Reading the interface of a minibinder with a Pseudomonas oxidoreductase

The binder covers the edge of a target beta sheet and the helices on either side, a largely hydrophobic surface with a charged rim. The target is an SDR family NAD(P)-dependent oxidoreductase from Pseudomonas, and the binder is a 66-residue minibinder.

Target sequence: MSQPTAIVFDVGSVRGVGGAVCKSFAREGYHVIVVGRTPAKIDTVVAEITALAVGSAEALPTDVTDETQVMAAFDRAMSPGTGREPADVVISNAGNNAVIDFTQLTAAQFEDFWRVGCYSGFLIGREAARRCHWAGAPHDTHSFKNSREPSHHEGVHH

Starting binder: MRRIYVIFLFYDEDTNELSAIIIANDDDDDDDDVDIYTMTVDFGGLSVDDAADRIVARILRIIRSS

This is the structural model for those sequences.
Amino acid sequence: MSQPTAIVFDVGSVRGVGGAVCKSFAREGYHVIVVGRTPAKIDTVVAEITALAVGSAEALPTDVTDETQVMAAFDRAMSPGTGREPADVVISNAGNNAVIDFTQLTAAQFEDFWRVGCYSGFLIGREAARRCHWAGAPHDTHSFKNSREPSHHEGVHH
Amino acid sequence: MRRIYVIFLFYDEDTNELSAIIIANDDDDDDDDVDIYTMTVDFGGLSVDDAADRIVARILRIIRSS
């Protein structure tokens, strides 16, 4: 039986959201491609998943602001090896890092936060769309939404 | 046909909430739809691991319902 595959981008500390999501998918039997820019940190995530003895993981160092590296990560995700399905889950952990002091934020710092948070999300989303069955669909397709759009931030407020 | 689910995660430090936008590119639909789901998890005493488990559980429920 082929193992399902997930790819998780922007993984940092094993104690962060990205690491926790990786471990959660691994507990569900997934092969998890752990993508982050810090090899030591993503290696720690892979080691913890391996210790679970459920699912599997591999580390893939990648700069998510580099188009060629993101494309290579998707090449791996779509051909993850024998006994594994191409990835059906793509997670962008595009952090909205709250800046410490907005009035002290330089324009260069803001551009870097945007590049890491927004531009990387575009690259990941575009590559996912290119690699799904959209490539074989008629080009006249218009998307229809059957779910609630994110409207306003009237989520849980306490 | 191949299905890919794209999830964008956002953490809001001010509200201590983890939000997910889940985009389902499901080509088995005769309407050629792209479905968008959202969810928000208030940590509210949850560990990061527990919050992640809730989001992953929702993602898997969506995948299995398609």

The binder's first strand pairs with the target backbone at D88, V90 and S92, while its helix lies along target residues V17 to E28. Every structure and every effect on binding here comes from computation, not experiment. Each design is made from the running best, and its mutations carry forward only if it improves on that sequence.

With Y5->L/F8->I/V34->T/I36->Q in place, the binder is predicted to bind worse. L5 keeps the backbone pairing, and positions 34 and 36 stay off the interface. Binder F8 rests against target S92 and G121, whereas isoleucine only grazes S92 and A94, so losing the ring is the likeliest cause.

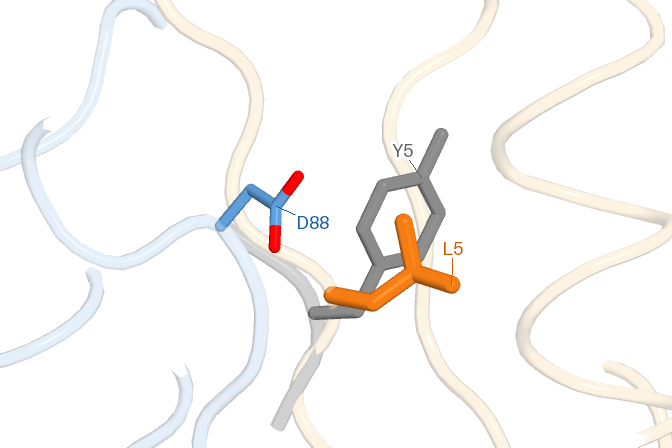
Y5->L beside target D88, with the old side chain gray, the new one orange and target residues blue. In every panel, a dashed line is a polar contact in that particular model; the text counts only contacts that most of the models share.

Once N25->D/D27->N is introduced, the binder is expected to bind about as before. The pose shifts, position 25 keeps target C132 but loses W134, and binder N27 picks up target H133, perhaps an even trade.

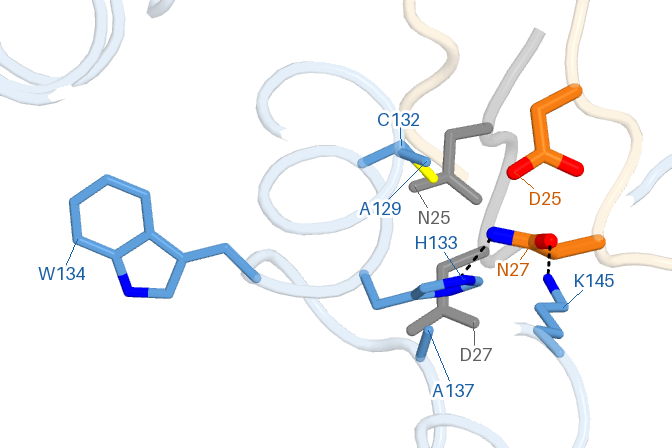
N25->D/D27->N near target C132, H133 and W134.

The D31->Y/D32->Y/I36->M/I63->M variant is modelled to engage the target about as strongly as the running best. Binder M63 settles against target D88 and V89, but the salt bridge from binder R64 to target E28 disappears, possibly offsetting the gain. The other new side chains make little or no contact.

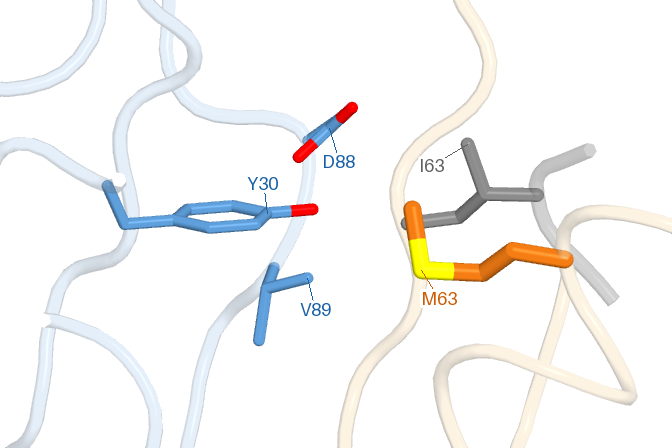
I63->M with target Y30, D88 and V89.

I4->A/Y5->F/D35->E/D53->Q leaves predicted affinity about the same. Binder I4 touches target M78, R131 and C132, while alanine reaches only C132. Glutamine at 53 gives up the hydrogen bond to target S24 and the salt bridge to R27. A shifted pose brings binder I23 onto target W134, which may compensate.

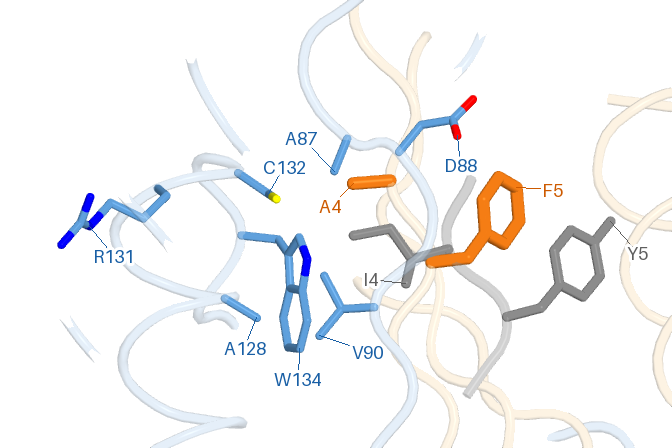
I4->A/Y5->F near target D88, V90, R131 and C132.

With E13->M/D49->N/V56->A/I59->V in place, computed binding is essentially unchanged. Neutral N49 cannot keep the salt bridge to target K23, but the smaller residues at 56 and 59 still reach target F25. The pose adjusts and binder D53 gains a backbone hydrogen bond with target S24, suggesting that the helix can resettle.

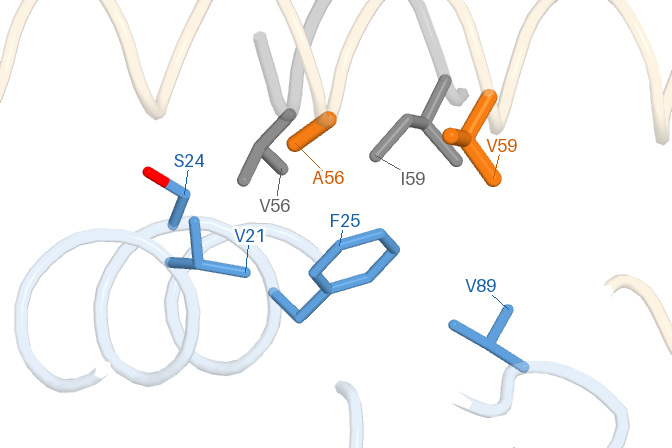
V56->A/I59->V with target V21, S24 and F25.

Once V6->L/V48->M is introduced, the binder is predicted to bind more tightly, and this design replaces the start as the running best. Binder V6 only skims target V90 and A128, whereas leucine sits against both. M48 adds target G16 to the existing V17 contact, and in the shifted pose binder Y11 also meets V17. Longer hydrophobic side chains plausibly fill spare room, though neither mutation is tested alone.

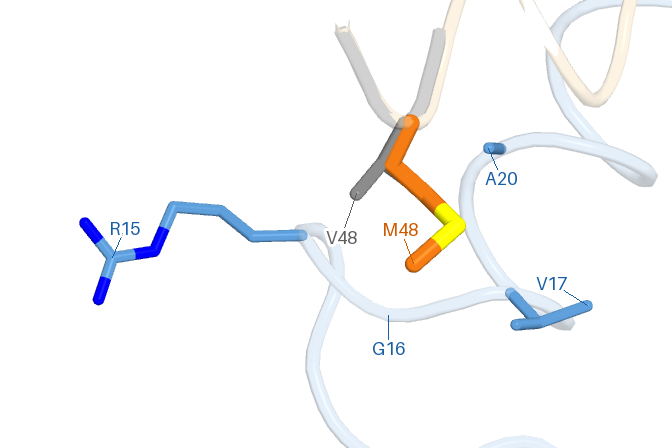
V48->M beside target G16, V17 and A20.

The I7->V/V34->I variant is expected to engage the target about as strongly as the running best. Valine preserves the backbone bonds to target V90 and S92 and the contact with I91, while position 34 stays away from the target. New contacts from binder M1 and I59, to target A135 and V89 respectively, bring no evident benefit.

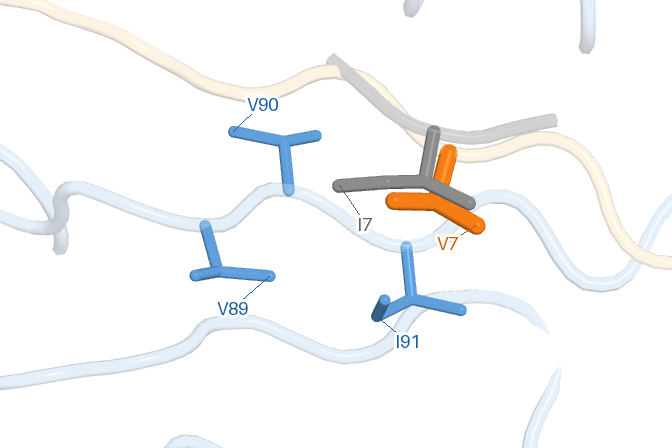
I7->V against target V89, V90 and I91.

D30->G/D35->K makes no clear difference to predicted binding. Position 30 loses a faint touch on target A137, and binder K35 meets target V156 as the pose moves. Both contacts seem peripheral.

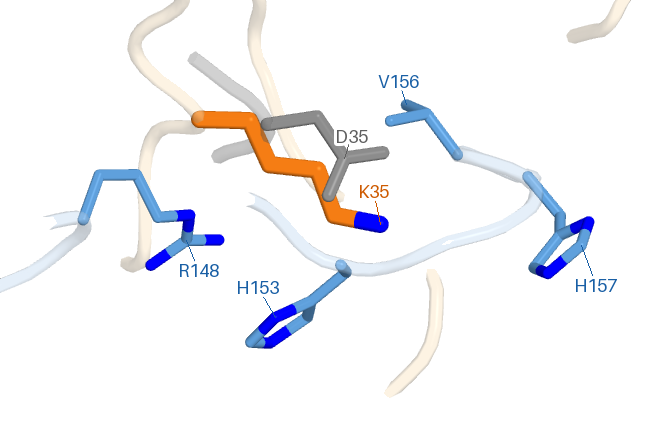
D35->K near target R148, H153 and V156.

With L9->K/D32->W/D35->S/I62->T in place, the binder is predicted to bind far worse. Binder L9 lies against target V17 and I91 and pairs with the S92 backbone, and lysine loses all of this. The pose moves and binder I4 leaves target M78, although W32 finds target W134. Burying a charge is costly, so lysine at this hydrophobic site is the main suspect.

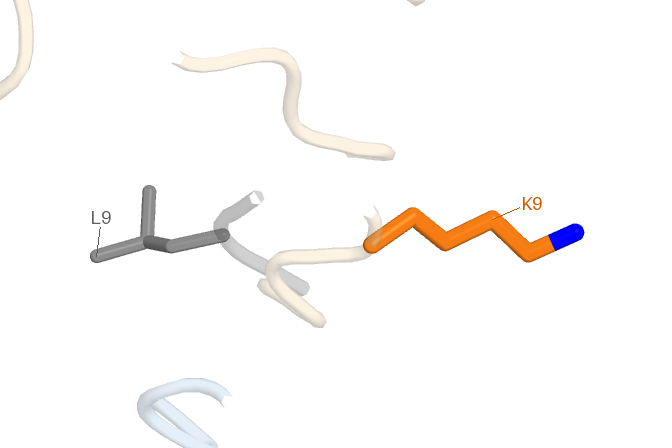
L9->K, with the old binder laid onto the new pose and no target residue near enough to draw.

Once R2->K/D31->I/D35->N/T38->S is introduced, modelled binding stays much as before. In a shifted pose, position 2 exchanges target P86 for contact with D88 and a backbone hydrogen bond with H133, apparently of similar worth. The other mutated positions make no lasting contact.

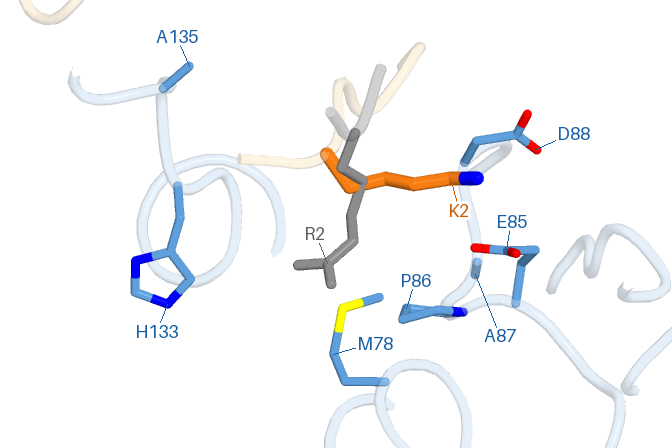
R2->K among target P86, D88 and H133.

The R58->T/L60->F variant is computed to engage the target less strongly than the running best. Phenylalanine touches target F25, E28 and Y30 just as leucine does, and position 58 remains off the interface, so the contacts do not explain the loss. The pose does shift, perhaps to accommodate the ring.

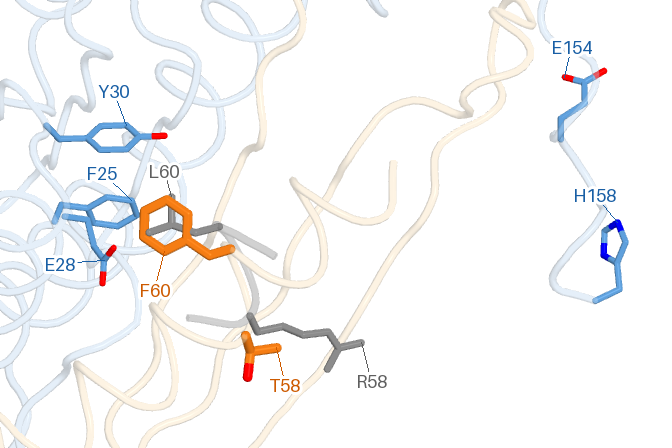
R58->T/L60->F with target F25, E28 and Y30.

L6->K/N25->F lowers predicted affinity. K6 keeps target V90, trades A128 for I124 and hydrogen bonds to S92, while the new phenylalanine covers target A128, A129 and C132. As the pose shifts, binder L9 and F10 gain contacts, but binder F8 leaves target S92 and G121, and binder I59 leaves target F25. Those losses, or a charge in hydrophobic surroundings, may outweigh the additions.

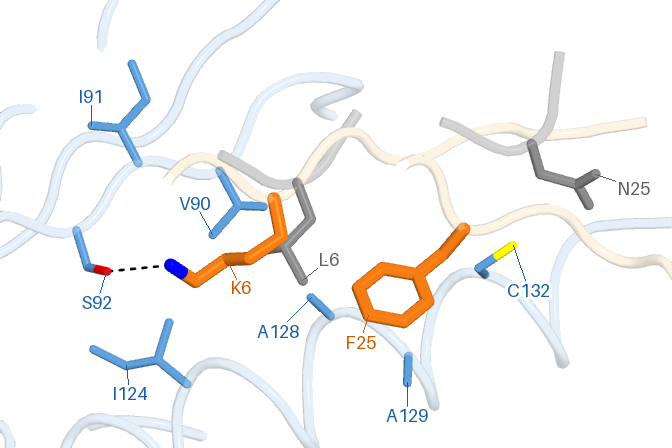
L6->K/N25->F near target V90, S92, I124, A128 and C132.

With R3->A/L9->F in place, the binder is expected to bind worse. Position 3 is marginal before and after. F9 retains leucine's contacts and adds target V21, while binder M48 loses target G16. The ring may be too bulky here, a reminder that touching more residues need not mean fitting better.

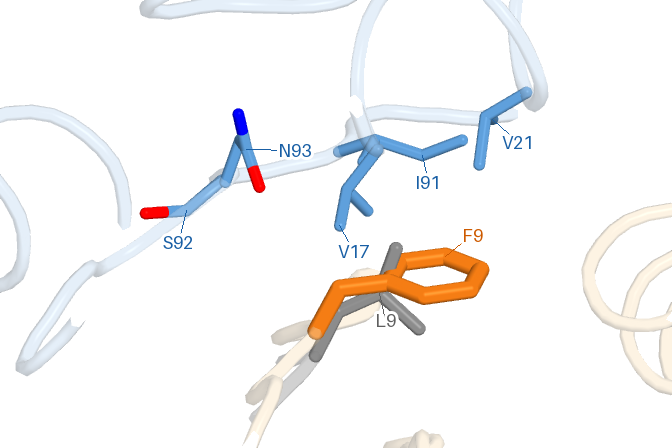
L9->F with target V17, V21, I91 and S92.

Once I4->S/E13->K is introduced, the binder is modelled to bind more loosely. Serine keeps target C132 but gives up M78, V90 and R131, while binder K13 reaches target N97 and V99 in a shifted pose. Lost hydrophobic packing is a reasonable explanation. Since the earlier design containing I4->A holds level, serine's polarity or the accompanying mutations may matter as well as size.

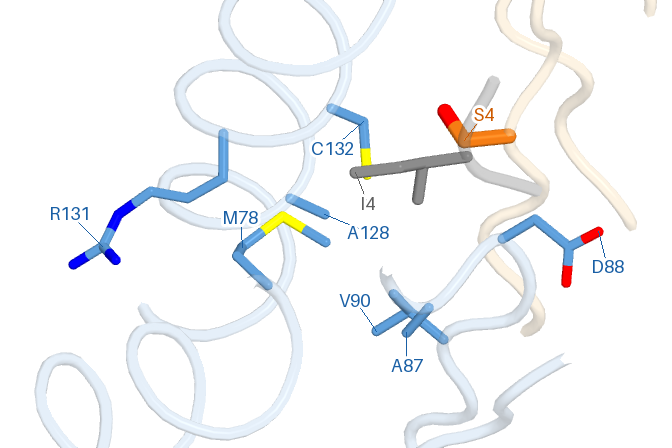
I4->S near target M78, V90, R131 and C132.

The I7->L/L9->V/E13->Y/I63->L variant is predicted to engage the target far less strongly than the running best. L7 and L63 keep their predecessors' contacts, and Y13 reaches target V99. V9 gains a backbone bond to target A94 but loses I91. The binder shifts onto target W134, its R2 leaving target P86 and its I4 leaving M78 and R131. Reshaping the first strand may unseat the loop before it, though no single mutation can be blamed.

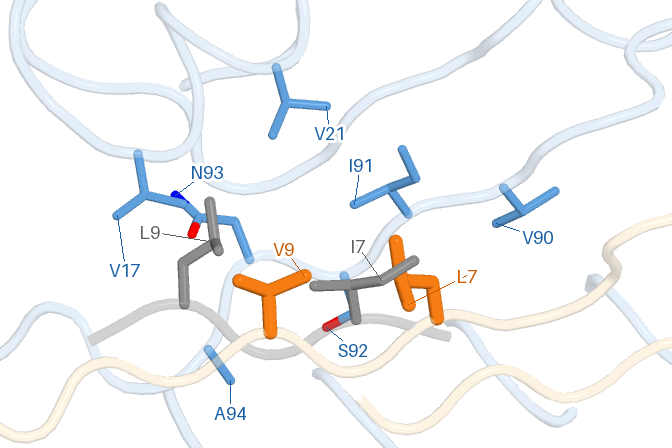
I7->L/L9->V along target V17, I91, S92 and A94.

F8->V/Y11->F/I36->F/D49->E weakens computed binding. F11 still touches target V17, E49 keeps the salt bridge to target K23, and position 36 stays clear. The pose shifts, and V8 loses target G121 and only brushes S92 and A94. This echoes F8->I and again points to the missing ring.

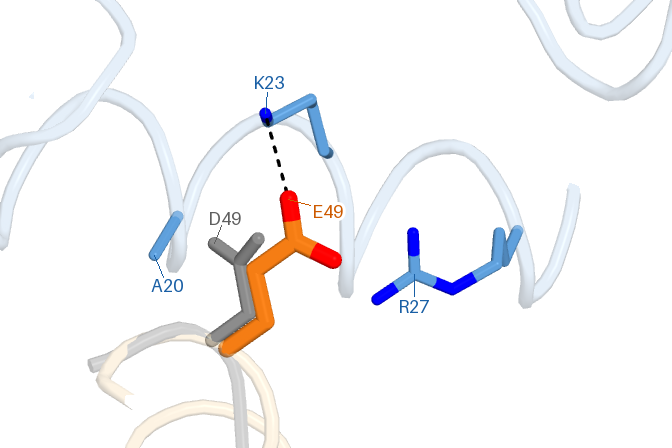
D49->E beside target A20, K23 and R27.

With R2->H/D32->G/V34->I/G44->T in place, the binder is predicted to bind better, and this design becomes the running best. Histidine keeps target P86, adds D88 and hydrogen bonds to the A87 backbone. G32 only grazes target H142, I34 and T44 make no stable contact, and binder M48 loses target G16. A compact polar ring plausibly suits this target loop, although the other mutations could contribute through the binder's shape.

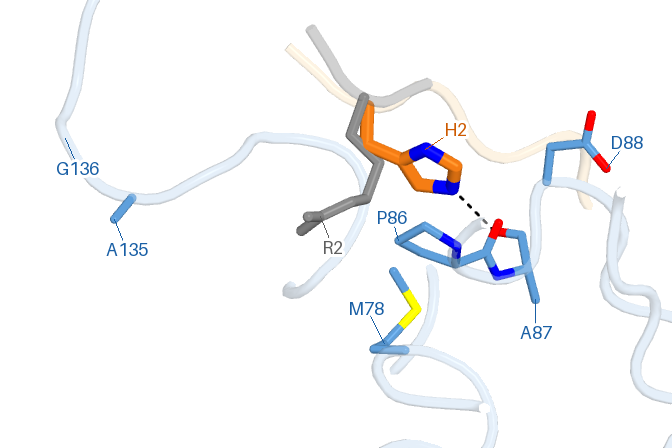
R2->H with target P86, A87 and D88.

This last design is the best overall, carrying R2->H/V6->L/D32->G/V34->I/G44->T/V48->M. It is predicted to bind better than the start, and its interface is modelled with confidence.

Final binder: MHRIYLIFLFYDEDTNELSAIIIANDDDDDDGDIDIYTMTVDFTGLSMDDAADRIVARILRIIRSS

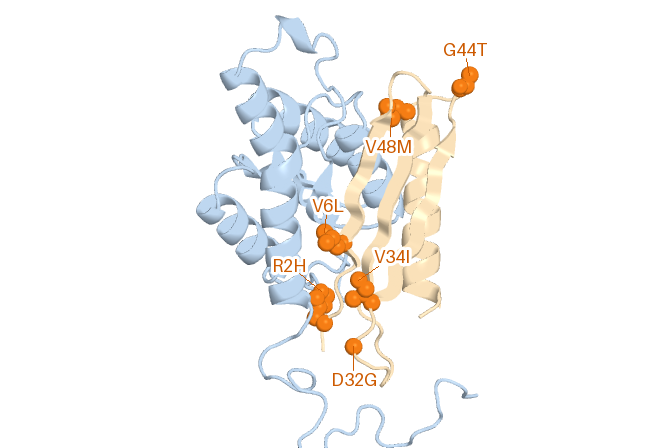
The whole final complex, with the target pale blue, the binder pale orange and side chains that differ from the start as orange spheres.

The predictions favor a binder whose positions 5, 7 and 9 pair with the target's strand edge, surrounded by well-fitted hydrophobic side chains. Because mutations always come in groups, each preference is an inference. The favored set is isoleucine at 4 against target M78 and C132, leucine at 6 against V90, phenylalanine at 8 reaching G121, and leucine at 9 against I91. Histidine at 2 suits the target loop around P86. On the binder helix, the predictions favor methionine at 48 beside target V17 and leucine at 60 beside F25, while smaller hydrophobic residues at 56 and 59 and the loss of an individual salt bridge appear tolerable.

They disfavor lysine at binder positions 6 or 9, serine at 4, smaller branched residues at 8, valine or phenylalanine at 9, and phenylalanine at 60. Above all, they favor adding contacts while keeping the first strand's packing intact.